# Editing an antibody against a putative TonB box-like protein

Target, the putative TonB box-like protein or possibly one domain of it: MFYRHYKGNDYYVLGVVKQGVNPEKAKGYLSATHTETGHVQPVFLYENGFHANIDDSLILYIDTQGNYWLRPEEMFFEYVEVDGQSVRRFTPFNPRTMGGN

Starting Fv, with heavy (HC) and light (LC) chains each numbered sequentially: VH: EVQLVESGPALVKPTQTLTLTCSFSGFSLNTSKVRLSWIRQPPGKALEWLALIFYYKGSDYITYSSSLKTRLTISKDTSKSQVVLTMTNMDPVDTATYYCARTGSEDSGDYARLDLWGRGTLVTVSS VL: QPVLTQPPSASGTPGQRVTISCSGSSSNLGKWDASWYQQVPGTAPKLLIYGNNKRPSGVPDRFSGSKSATSASLAISGLQSEDEADYYCAARASSNGSRIVFGGGTKLTVL

Predicted complex (target, then binder):
């Protein structure tokens, strides 16, 4: 699902990353950067989802330059104050109807 | 009010260890939305970032400039609202104004948003 | 040698538009947002732009920023004599994301 950050950048959410890794079940992996710590870590691709060695619920998403990101789920969906107004940190949009660039 | 104040010696002899304290008020370092950096500026020269400390989910995260990491140590004392920077083996080229600065709140992950700066403290390294 | 490259100087006359460039790499501006600082001689730096193009409260709208690929740009429209200062770009750097790099600074002269 496509999202627009309140600063104007566009992203695509791949899914929620679940705790617990069994590397033998993984069909592949990608490297993603944690937005808050800056750590780069593997995210394992399972048949029906994403798993990593994490102790928090994280949203996995990709930017327009191909970088993968991990952000705490509560932070991804929270409202922030911008110029005295409460706005979503990330607002969902449909690129077919909104011209999402 | 939200404030940062640097303190430490104005004069240090070569080879000595510099200890600088950043005293802060009006915010906490026990939140994931605040980061504190040290930056220096030699007289008439560019800004140089030195170190960063922040709290995230039960842990402190610390990063140093790559060129100075063997000489720098940063720590915090949240009970005193202070961050301390030490720099070993001082040399005359380390003469600079030293700043502490805060990265504020709402821009998750933009650690280079230094929205609050202290006044700076000049440290001269001379025999 | 600064990680982010800025021209060492820039100039303009009152009322003109001036731009200051900031060139980086895929490991800094290619991945992380740009910020800009104004430093009047003898004072601490002041944040002008964050998040590539956002102004903090109190910064006039004649200051604007942009980023494309690995480069950032600060524009000052309607140049005024009080804009004479040093200007620095900054960004996060490294895969650990915790380092901050500054440009070498641009001295802006208002003629």
């Amino acid at each position: 699902m496509f999202y627009r950050h309140y600063k104007g950048n566009d992203y695509y959410v791949l899914g929620v990353v679940k705790q617990g890794v069994n590397p033998e079940k993984a069909k592949g992996y990608l490297s993603a950067t944690h937005t808050e710590t800056g750590h780069v870590q593997p995210v394992f691709l399972y048949e029906n989802g994403f798993h990593a060695n994490i102790d928090d619920s994280l949203i996995l998403y990709i930017d327009t330059q191909g970088n993968y990101w991990l952000r705490p789920e509560e932070m991804f969906f929270e409202y922030v104050e911008v110029d005295g107004q409460s706005v979503r940190r990330f607002t969902p949009f449909n690129p077919r109807t909104m011209g999402g660039n | 009010e939200v404030q940062l104040v640097e303190s430490g010696p104005a004069l240090v002899k070569p080879t000595q260890t510099l200890t600088l304290t950043c005293s802060f008020s009006g915010f906490s370092l026990n939140t994931s939305k605040v980061r504190l950096s040290w930056i220096r500026q030699p007289p008439g020269k560019a800004l140089e970032w030195l170190a960063l400390i922040f709290y995230y989910k039960g842990s402190d995260y610390i990063t140093y400039s790559s060129s100075l990491k063997t000489r720098l140590t940063i720590s915090k004392d949240t009970s005193k609202s202070q961050v301390v920077l030490t720099m070993t083996n001082m040399d005359p080229v380390d003469t600079a104004t030293y700043y502490c600065a805060r990265t504020g709140s709402e821009d998750s992950g933009d650690y280079a948003r230094l929205d609050l700066w202290g006044r700076g403290t000049l440290v001269t390294v001379s025999s | 040698q600064p990680v982010l490259t800025q021209p060492p100087s820039a100039s303009g006359t009152p009322g003109q538009r001036v731009t200051i460039s900031c060139s980086g790499s895929s490991s800094n501006l290619g991945k992380w947002d740009a910020s800009w600082y104004q430093q009047v001689p003898g004072t601490a730096p002041k944040l002008l732009i964050y998040g590539n193009n956002k102004r903090p409260s109190g910064v006039p709208d004649r200051f604007s920023g942009s980023k494309s690929a690995t480069s950032a740009s600060l524009a000052i429209s309607g140049l005024q004599s009080e804009d004479e200062a040093d200007y620095y770009c900054a960004a996060r750097a490294s895969s650990n994301g915790s380092r901050i790099v500054f440009g070498g600074g641009t001295k802006l002269t208002v003629l």

Every structure and binding outcome here is a computed prediction, with no affinity measurement behind it.

## 1. HC S32V

Q: The starting design is our first template, and its HC S32, in CDR-H1, only grazes target E36. If we swap in HC S32V, does the modelled binder hold on any differently?

A: Not really; the prediction is much as before, so the template stays. Valine grazes target E36 too, suggesting that this position is too peripheral for the swap to matter.

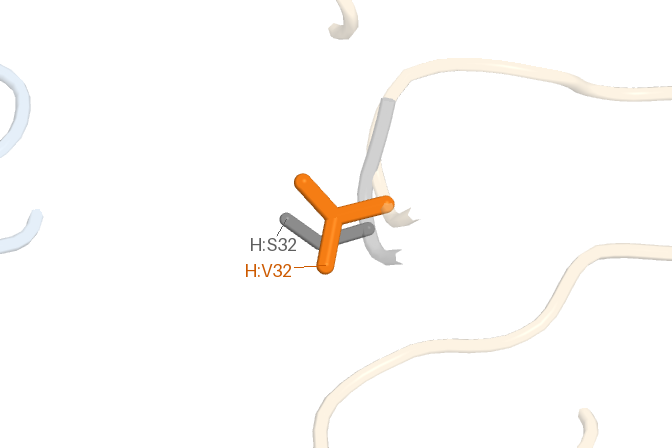
HC S32V has no target residue near enough to draw; close-ups show old side chains in gray, new ones in orange and target residues in blue. Each close-up shows one of several predicted models, with close polar atoms joined by dashes; some don't hold up in repeat predictions, and the text doesn't count them.

## 2. HC D107S + LC R92F

Q: HC D107 in CDR-H3 brushes target Y6 and K7, while LC R92 in CDR-L3 brushes target T35 and G38. Is HC D107S + LC R92F likely to make the binder stickier?

A: No, predicted binding is about unchanged, and neither edit is kept. Neither new residue makes a lasting contact, although the LC G30 backbone gains a hydrogen bond to target N67. The edits could both be neutral, or they could cancel.

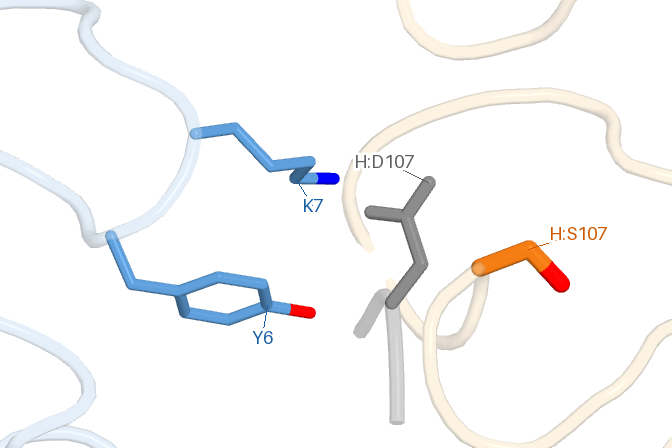
HC D107S beside target Y6 and K7.

## 3. HC Y56K + HC S108R

Q: HC Y56 in CDR-H2 rests against target H34, E36 and T37, and HC S108 in CDR-H3 skims target E36 and M75. Does HC Y56K + HC S108R compromise predicted binding?

A: Yes, it does, and the pair is dropped. The complex is too uncertain to read contacts from. Losing the ring's broad surface may hurt, but arginine could equally be responsible.

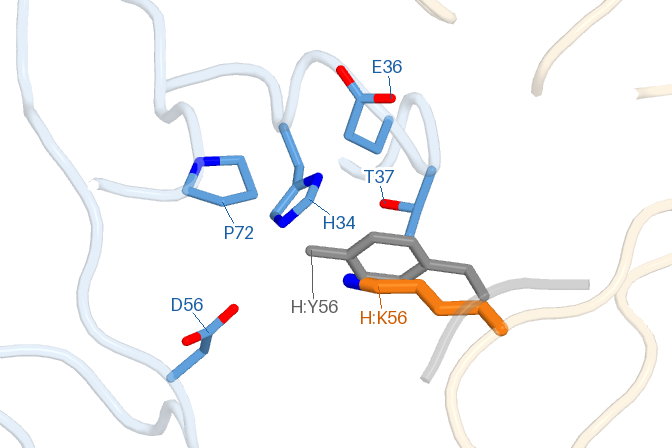
HC Y56K, laid onto the template's pose, with target H34, E36, T37, D56 and P72.

## 4. HC G109R + LC N96L

Q: HC G109 in CDR-H3 lightly touches target T35 and E36, as LC N96 in CDR-L3 does target G38. With HC G109R + LC N96L, is the hold expected to change?

A: Yes, the modelled binder loses hold, so the template stands. No reliable pose emerges. Arginine may crowd a space that suits glycine, but its effect cannot be separated from leucine's.

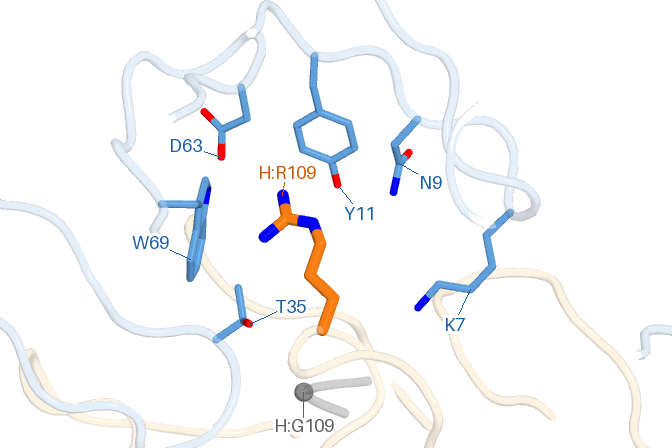
HC G109R, placed on the template's pose, among target K7, N9, Y11, T35, D63 and W69.

## 5. LC K54R

Q: LC K54 in CDR-L2 lies against target K7. Is LC K54R likely to make the binder stickier?

A: No, it is likely about the same, and lysine stays. Arginine keeps that contact and adds a hydrogen bond to the backbone of target Y6, while HC F54 loses its packing with target E36. The gain and loss may balance.

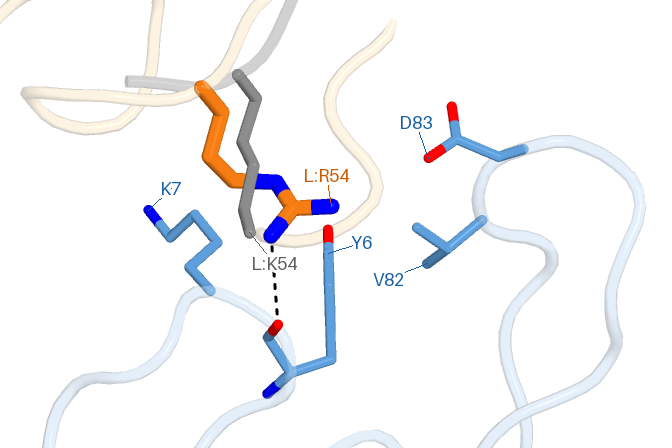
LC K54R near target Y6, K7, V82 and D83.

## 6. LC R92F

Q: LC R92 still sits at the fringe of target T35 and G38. Does LC R92F alone compromise predicted binding?

A: It doesn't; it strengthens it, and this design becomes the template. Phenylalanine makes no persistent target contact here, so its benefit is probably indirect, perhaps through settling nearby loops. HC S108 now packs against target T35, HC Y111 gains a hydrogen bond to target E36, and the LC G30 backbone bonds to target N67. In hindsight, HC D107S probably offset this benefit in design 2.

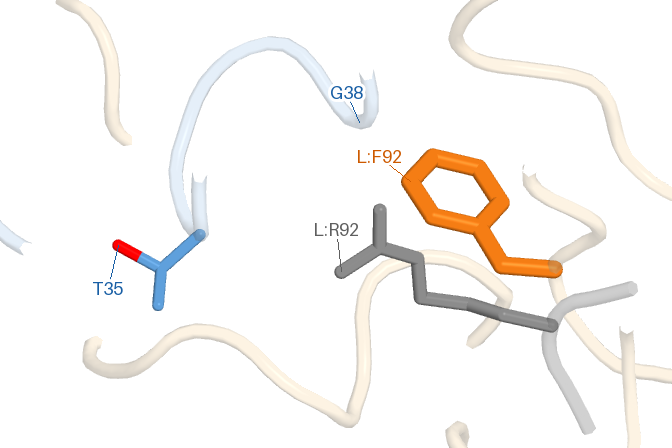
LC R92F beside target T35 and G38.

## 7. HC K57S

Q: HC K57 in CDR-H2 leans on target D56 and forms a salt bridge with it. If we swap in HC K57S, does the modelled hold change?

A: Yes, it loosens in the prediction, so lysine remains. Serine, short and uncharged, loses touch with the target. A salt bridge gained between HC R35 and target E36 apparently cannot make up for the missing charge pair.

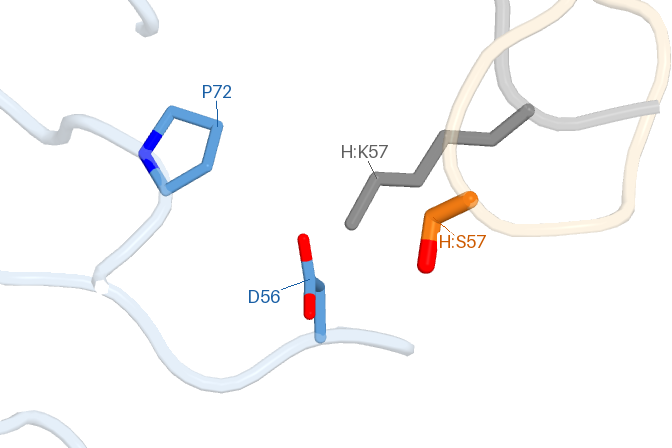
HC K57S with target D56 and P72.

## 8. HC Y111R + LC S94N

Q: HC Y111 in CDR-H3 packs against and hydrogen-bonds to target E36, while LC S94 in CDR-L3 skirts target T33, G38 and V40. Is HC Y111R + LC S94N likely to make the binder stickier?

A: Yes, likely stickier, and both edits join the template. Arginine bonds to the backbone of target T35 and E36. Asparagine bonds to the backbone of target G38 and meets target V40. Elsewhere, HC D107 trades salt bridges with target R71 and R89 for one with target K7. Both new side chains can donate hydrogen bonds, which plausibly suits this exposed loop, though neither can be credited alone.

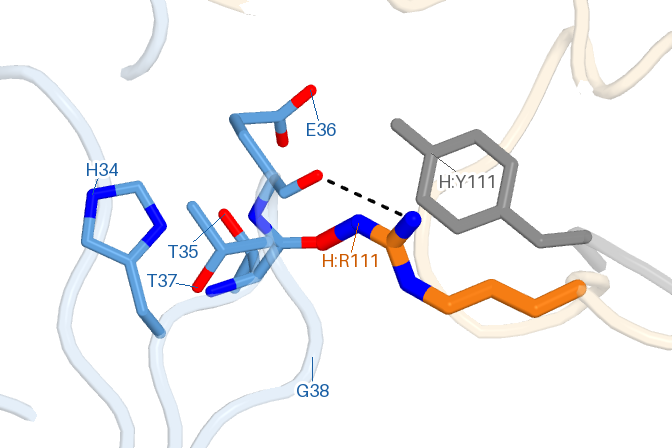
HC Y111R along target H34, T35, E36, T37 and G38.

## 9. HC K57S

Q: In the updated template, HC K57 still pairs with target D56. Does HC K57S compromise predicted binding in this setting?

A: Yes, it is compromised again, and the edit is discarded. Serine makes no stable contact, and packing is also lost between LC N94 and target V40 and between LC K31 and target T33. Weakening on both templates supports a real role for the salt bridge in the model.

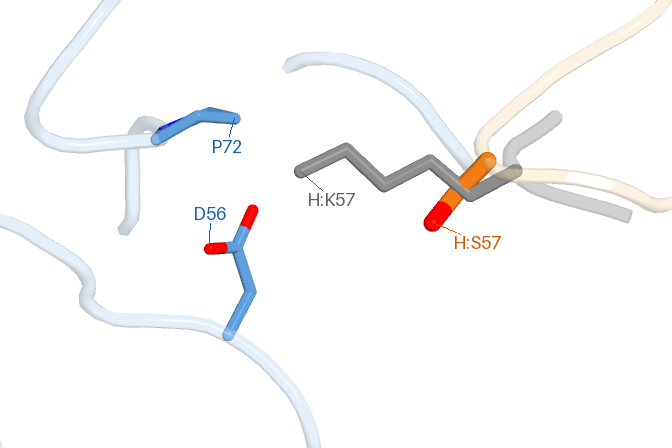
HC K57S on the updated template, near target D56 and P72.

## 10. LC K31R

Q: LC K31 in CDR-L1 hydrogen-bonds to target T33 and nestles against target T33 and W69. With LC K31R, is the hold expected to differ?

A: Yes, the predicted hold is far weaker, and the template keeps lysine. Arginine still touches target W69 but leaves T33 to bond with and pack against target N67. The charge is the same, so the site probably depends on lysine's reach and compact tip.

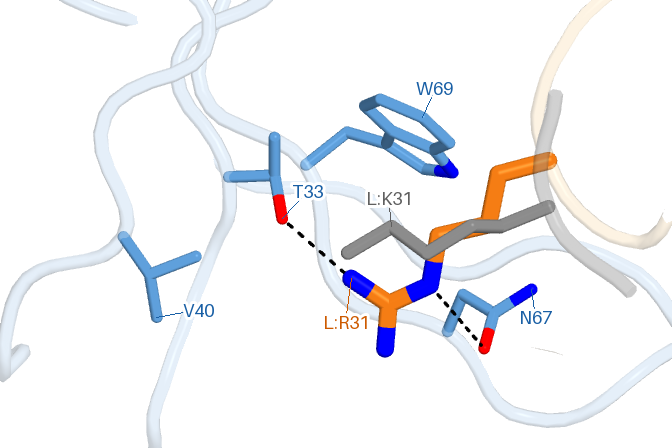
LC K31R among target T33, V40, N67 and W69.

## 11. HC R111K

Q: HC R111 hydrogen-bonds to the backbone of target T35 and E36. Is HC R111K likely to make the binder stickier?

A: Yes, predicted binding improves, giving a new template. Lysine keeps those bonds and also packs against target E36 and G38. HC R35 gains a bond to the backbone of target T37, and LC S98 settles against target H39. The slimmer side chain may let this loop fit more snugly.

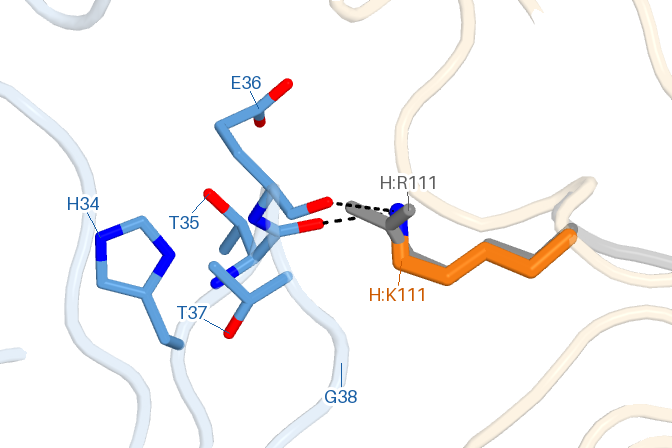
HC R111K beside the target stretch from H34 to G38.

## 12. HC Y56L

Q: The HC Y56 ring covers target H34, E36 and T37. Does HC Y56L compromise predicted binding?

A: Yes, severely, so tyrosine stays. Leucine reaches only target E36, and HC Y61 loses contact with target H39. Hydrophobicity alone seems insufficient where a flat ring spans several residues, a reading consistent with design 3.

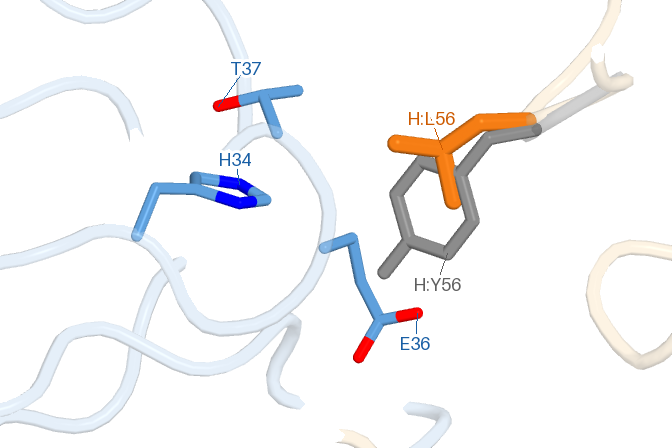
HC Y56L with target H34, E36 and T37, the old binder laid onto the new pose.

## 13. LC G30P + LC W32Y

Q: In CDR-L1, the LC G30 backbone bonds to target N67, and LC W32 lies against target T33, G38 and W69. If we swap in LC G30P + LC W32Y, does the modelled hold change?

A: Yes, the binder is predicted to lose much of its hold, and neither edit survives. Proline merely brushes target Q65, without the N67 bond, and tyrosine retains only target W69. A stiffer backbone, a smaller ring or both could be to blame.

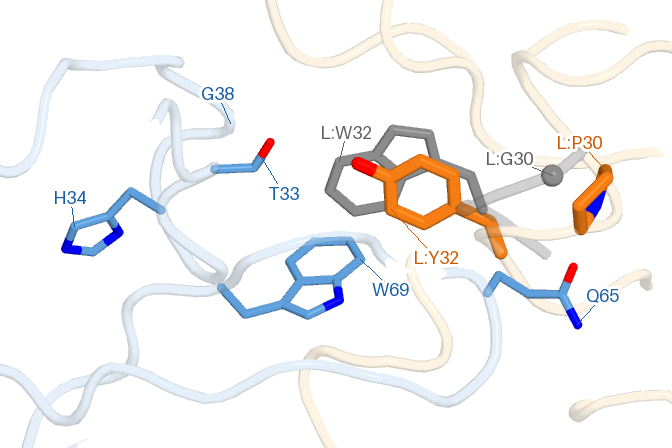
LC G30P + LC W32Y with target T33, H34, G38, Q65 and W69.

## 14. HC K57S + LC S98A

Q: HC K57 pairs with target D56, while LC S98 in CDR-L3 bonds to the backbone of target G38 and touches target H39. Is HC K57S + LC S98A likely to make the binder stickier?

A: No, likely far less sticky, and the template is unchanged. The pose shifts, leaving serine just grazing target D56 and alanine against target T37. HC K57S already hurt on earlier templates. Removing the LC S98 hydroxyl may add to the damage, but that edit is not tested alone.

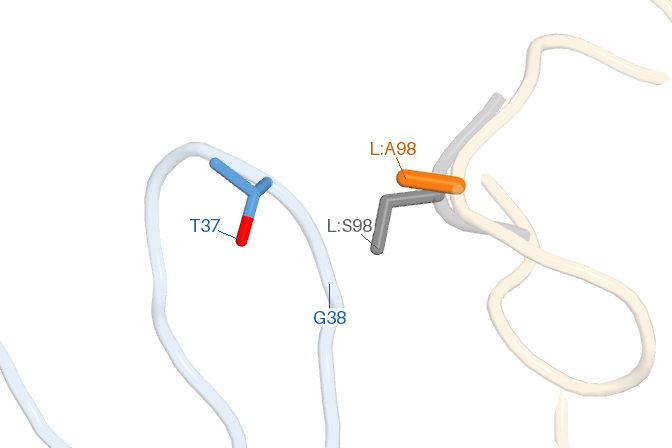
LC S98A with target T37 and G38, the old binder overlaid on the new pose.

## 15. HC G104Y

Q: HC G104 in CDR-H3 has no regular contact with the target. Does HC G104Y compromise predicted binding?

A: Yes, it does, and glycine is retained. Tyrosine finds no partner either, but the pose moves. HC D107 leaves target K7 and approaches the like-charged target E36 and E78, while HC R35 loses its bonds to the target backbone. The added bulk probably reshapes the loop.

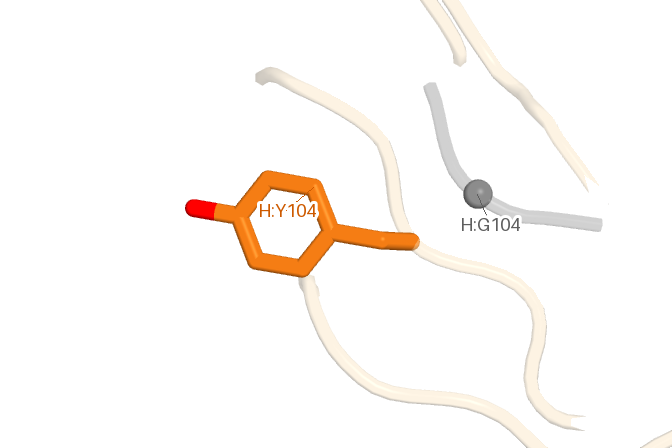
HC G104Y, with no target residue close enough to draw.

## 16. HC G109D

Q: In this template, HC G109 has no consistent target contact. With HC G109D, is the hold expected to differ?

A: Yes, the predicted hold weakens, so the edit is left out. Aspartate skims target K7, Y11 and R71 without forming a salt bridge. These contacts do not explain the loss. Since design 4 also replaces this glycine, its small size or flexibility may matter.

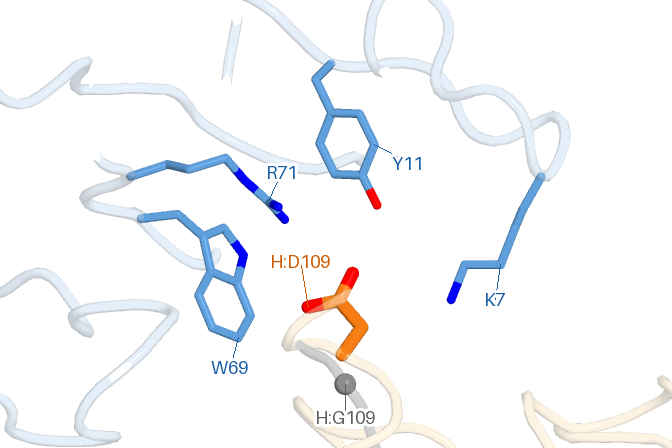
HC G109D near target K7, Y11, W69 and R71.

## 17. LC F92V

Q: By now, LC F92 packs against target G38. Is LC F92V likely to make the binder stickier?

A: No, likely much less sticky, and phenylalanine stays. Valine falls out of contact, the pose shifts, and both HC K111 and LC W32 lose their packing with target G38. The ring seems to support its neighbours in a way that neither small valine nor charged arginine matches.

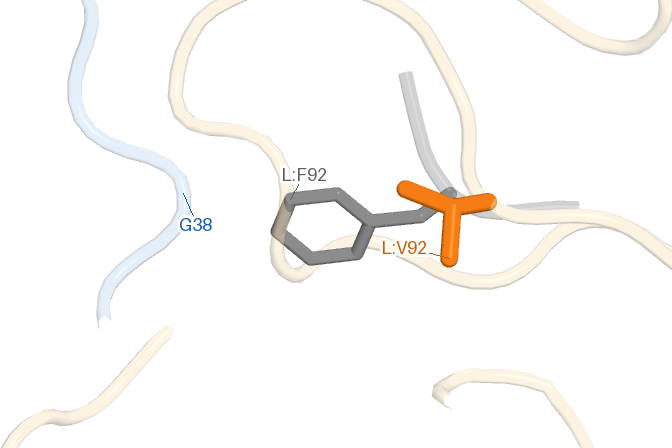
LC F92V beside target G38.

## 18. LC D33G + LC K54E

Q: LC D33 in CDR-L1 forms a salt bridge with target K7, which LC K54 now only brushes. Does LC D33G + LC K54E compromise predicted binding?

A: Yes, heavily, and the pair is set aside. Glycine loses the contact, while glutamate packs against target K7 and forms its own salt bridge. Meanwhile, HC K111 loses its bond to target T35 and its packing with target G38. Relocating the negative charge may disturb the wider fit, although either edit could be responsible.

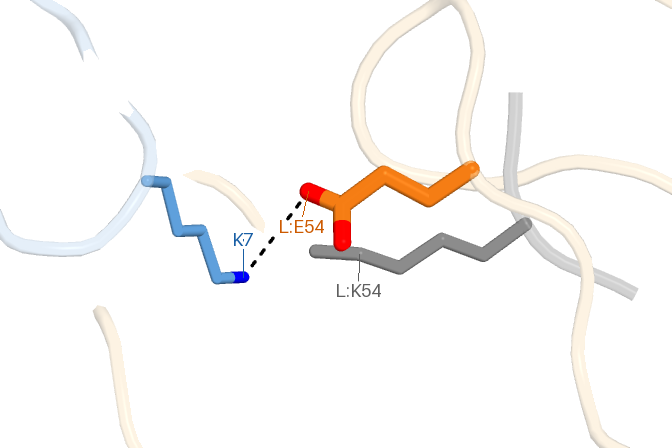
LC K54E next to target K7.

## The final design and what the target favors

The best overall is design 11, which differs from the start by HC Y111K + LC R92F + LC S94N. It is predicted to bind far better than the starting design, with moderate confidence in the modelled interface.

Final sequence: VH: EVQLVESGPALVKPTQTLTLTCSFSGFSLNTSKVRLSWIRQPPGKALEWLALIFYYKGSDYITYSSSLKTRLTISKDTSKSQVVLTMTNMDPVDTATYYCARTGSEDSGDKARLDLWGRGTLVTVSS VL: QPVLTQPPSASGTPGQRVTISCSGSSSNLGKWDASWYQQVPGTAPKLLIYGNNKRPSGVPDRFSGSKSATSASLAISGLQSEDEADYYCAAFANSNGSRIVFGGGTKLTVL

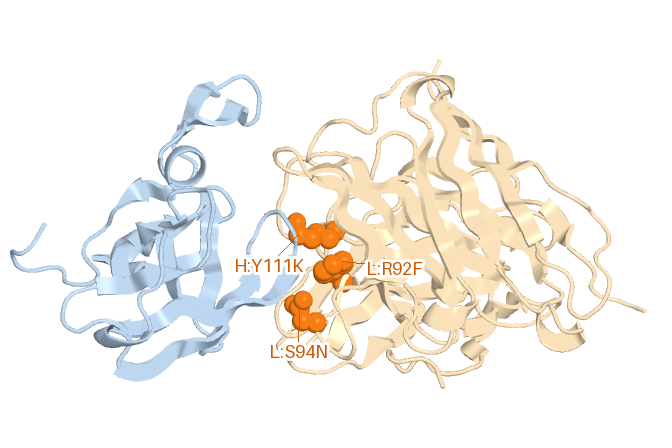
The whole final complex, with the target pale blue, the binder pale orange and side chains that differ from the start as orange spheres.

The predictions favor a close fit around target T33 to V40. Its exposed backbone takes hydrogen bonds from HC R35, HC K111, LC N94 and LC S98, with lysine preferred to arginine at HC 111. Aromatic rings at HC Y56 and LC F92 do better than smaller aliphatic side chains, and HC F54, HC Y61 and LC W32 supply further packing.

Around that core, the models favor lysine at LC 31 for target T33 and W69, and a positive charge at HC 57 for target D56. The best design also presents aspartates at LC 33 and HC 107 to target K7, though neither is tested alone.

The predictions argue against shrinking the key rings, removing the charge pair with target D56, or replacing the glycines at HC 104 and HC 109. They also caution against assuming that arginine can stand in for lysine, or that a new salt bridge can replace one in a different position.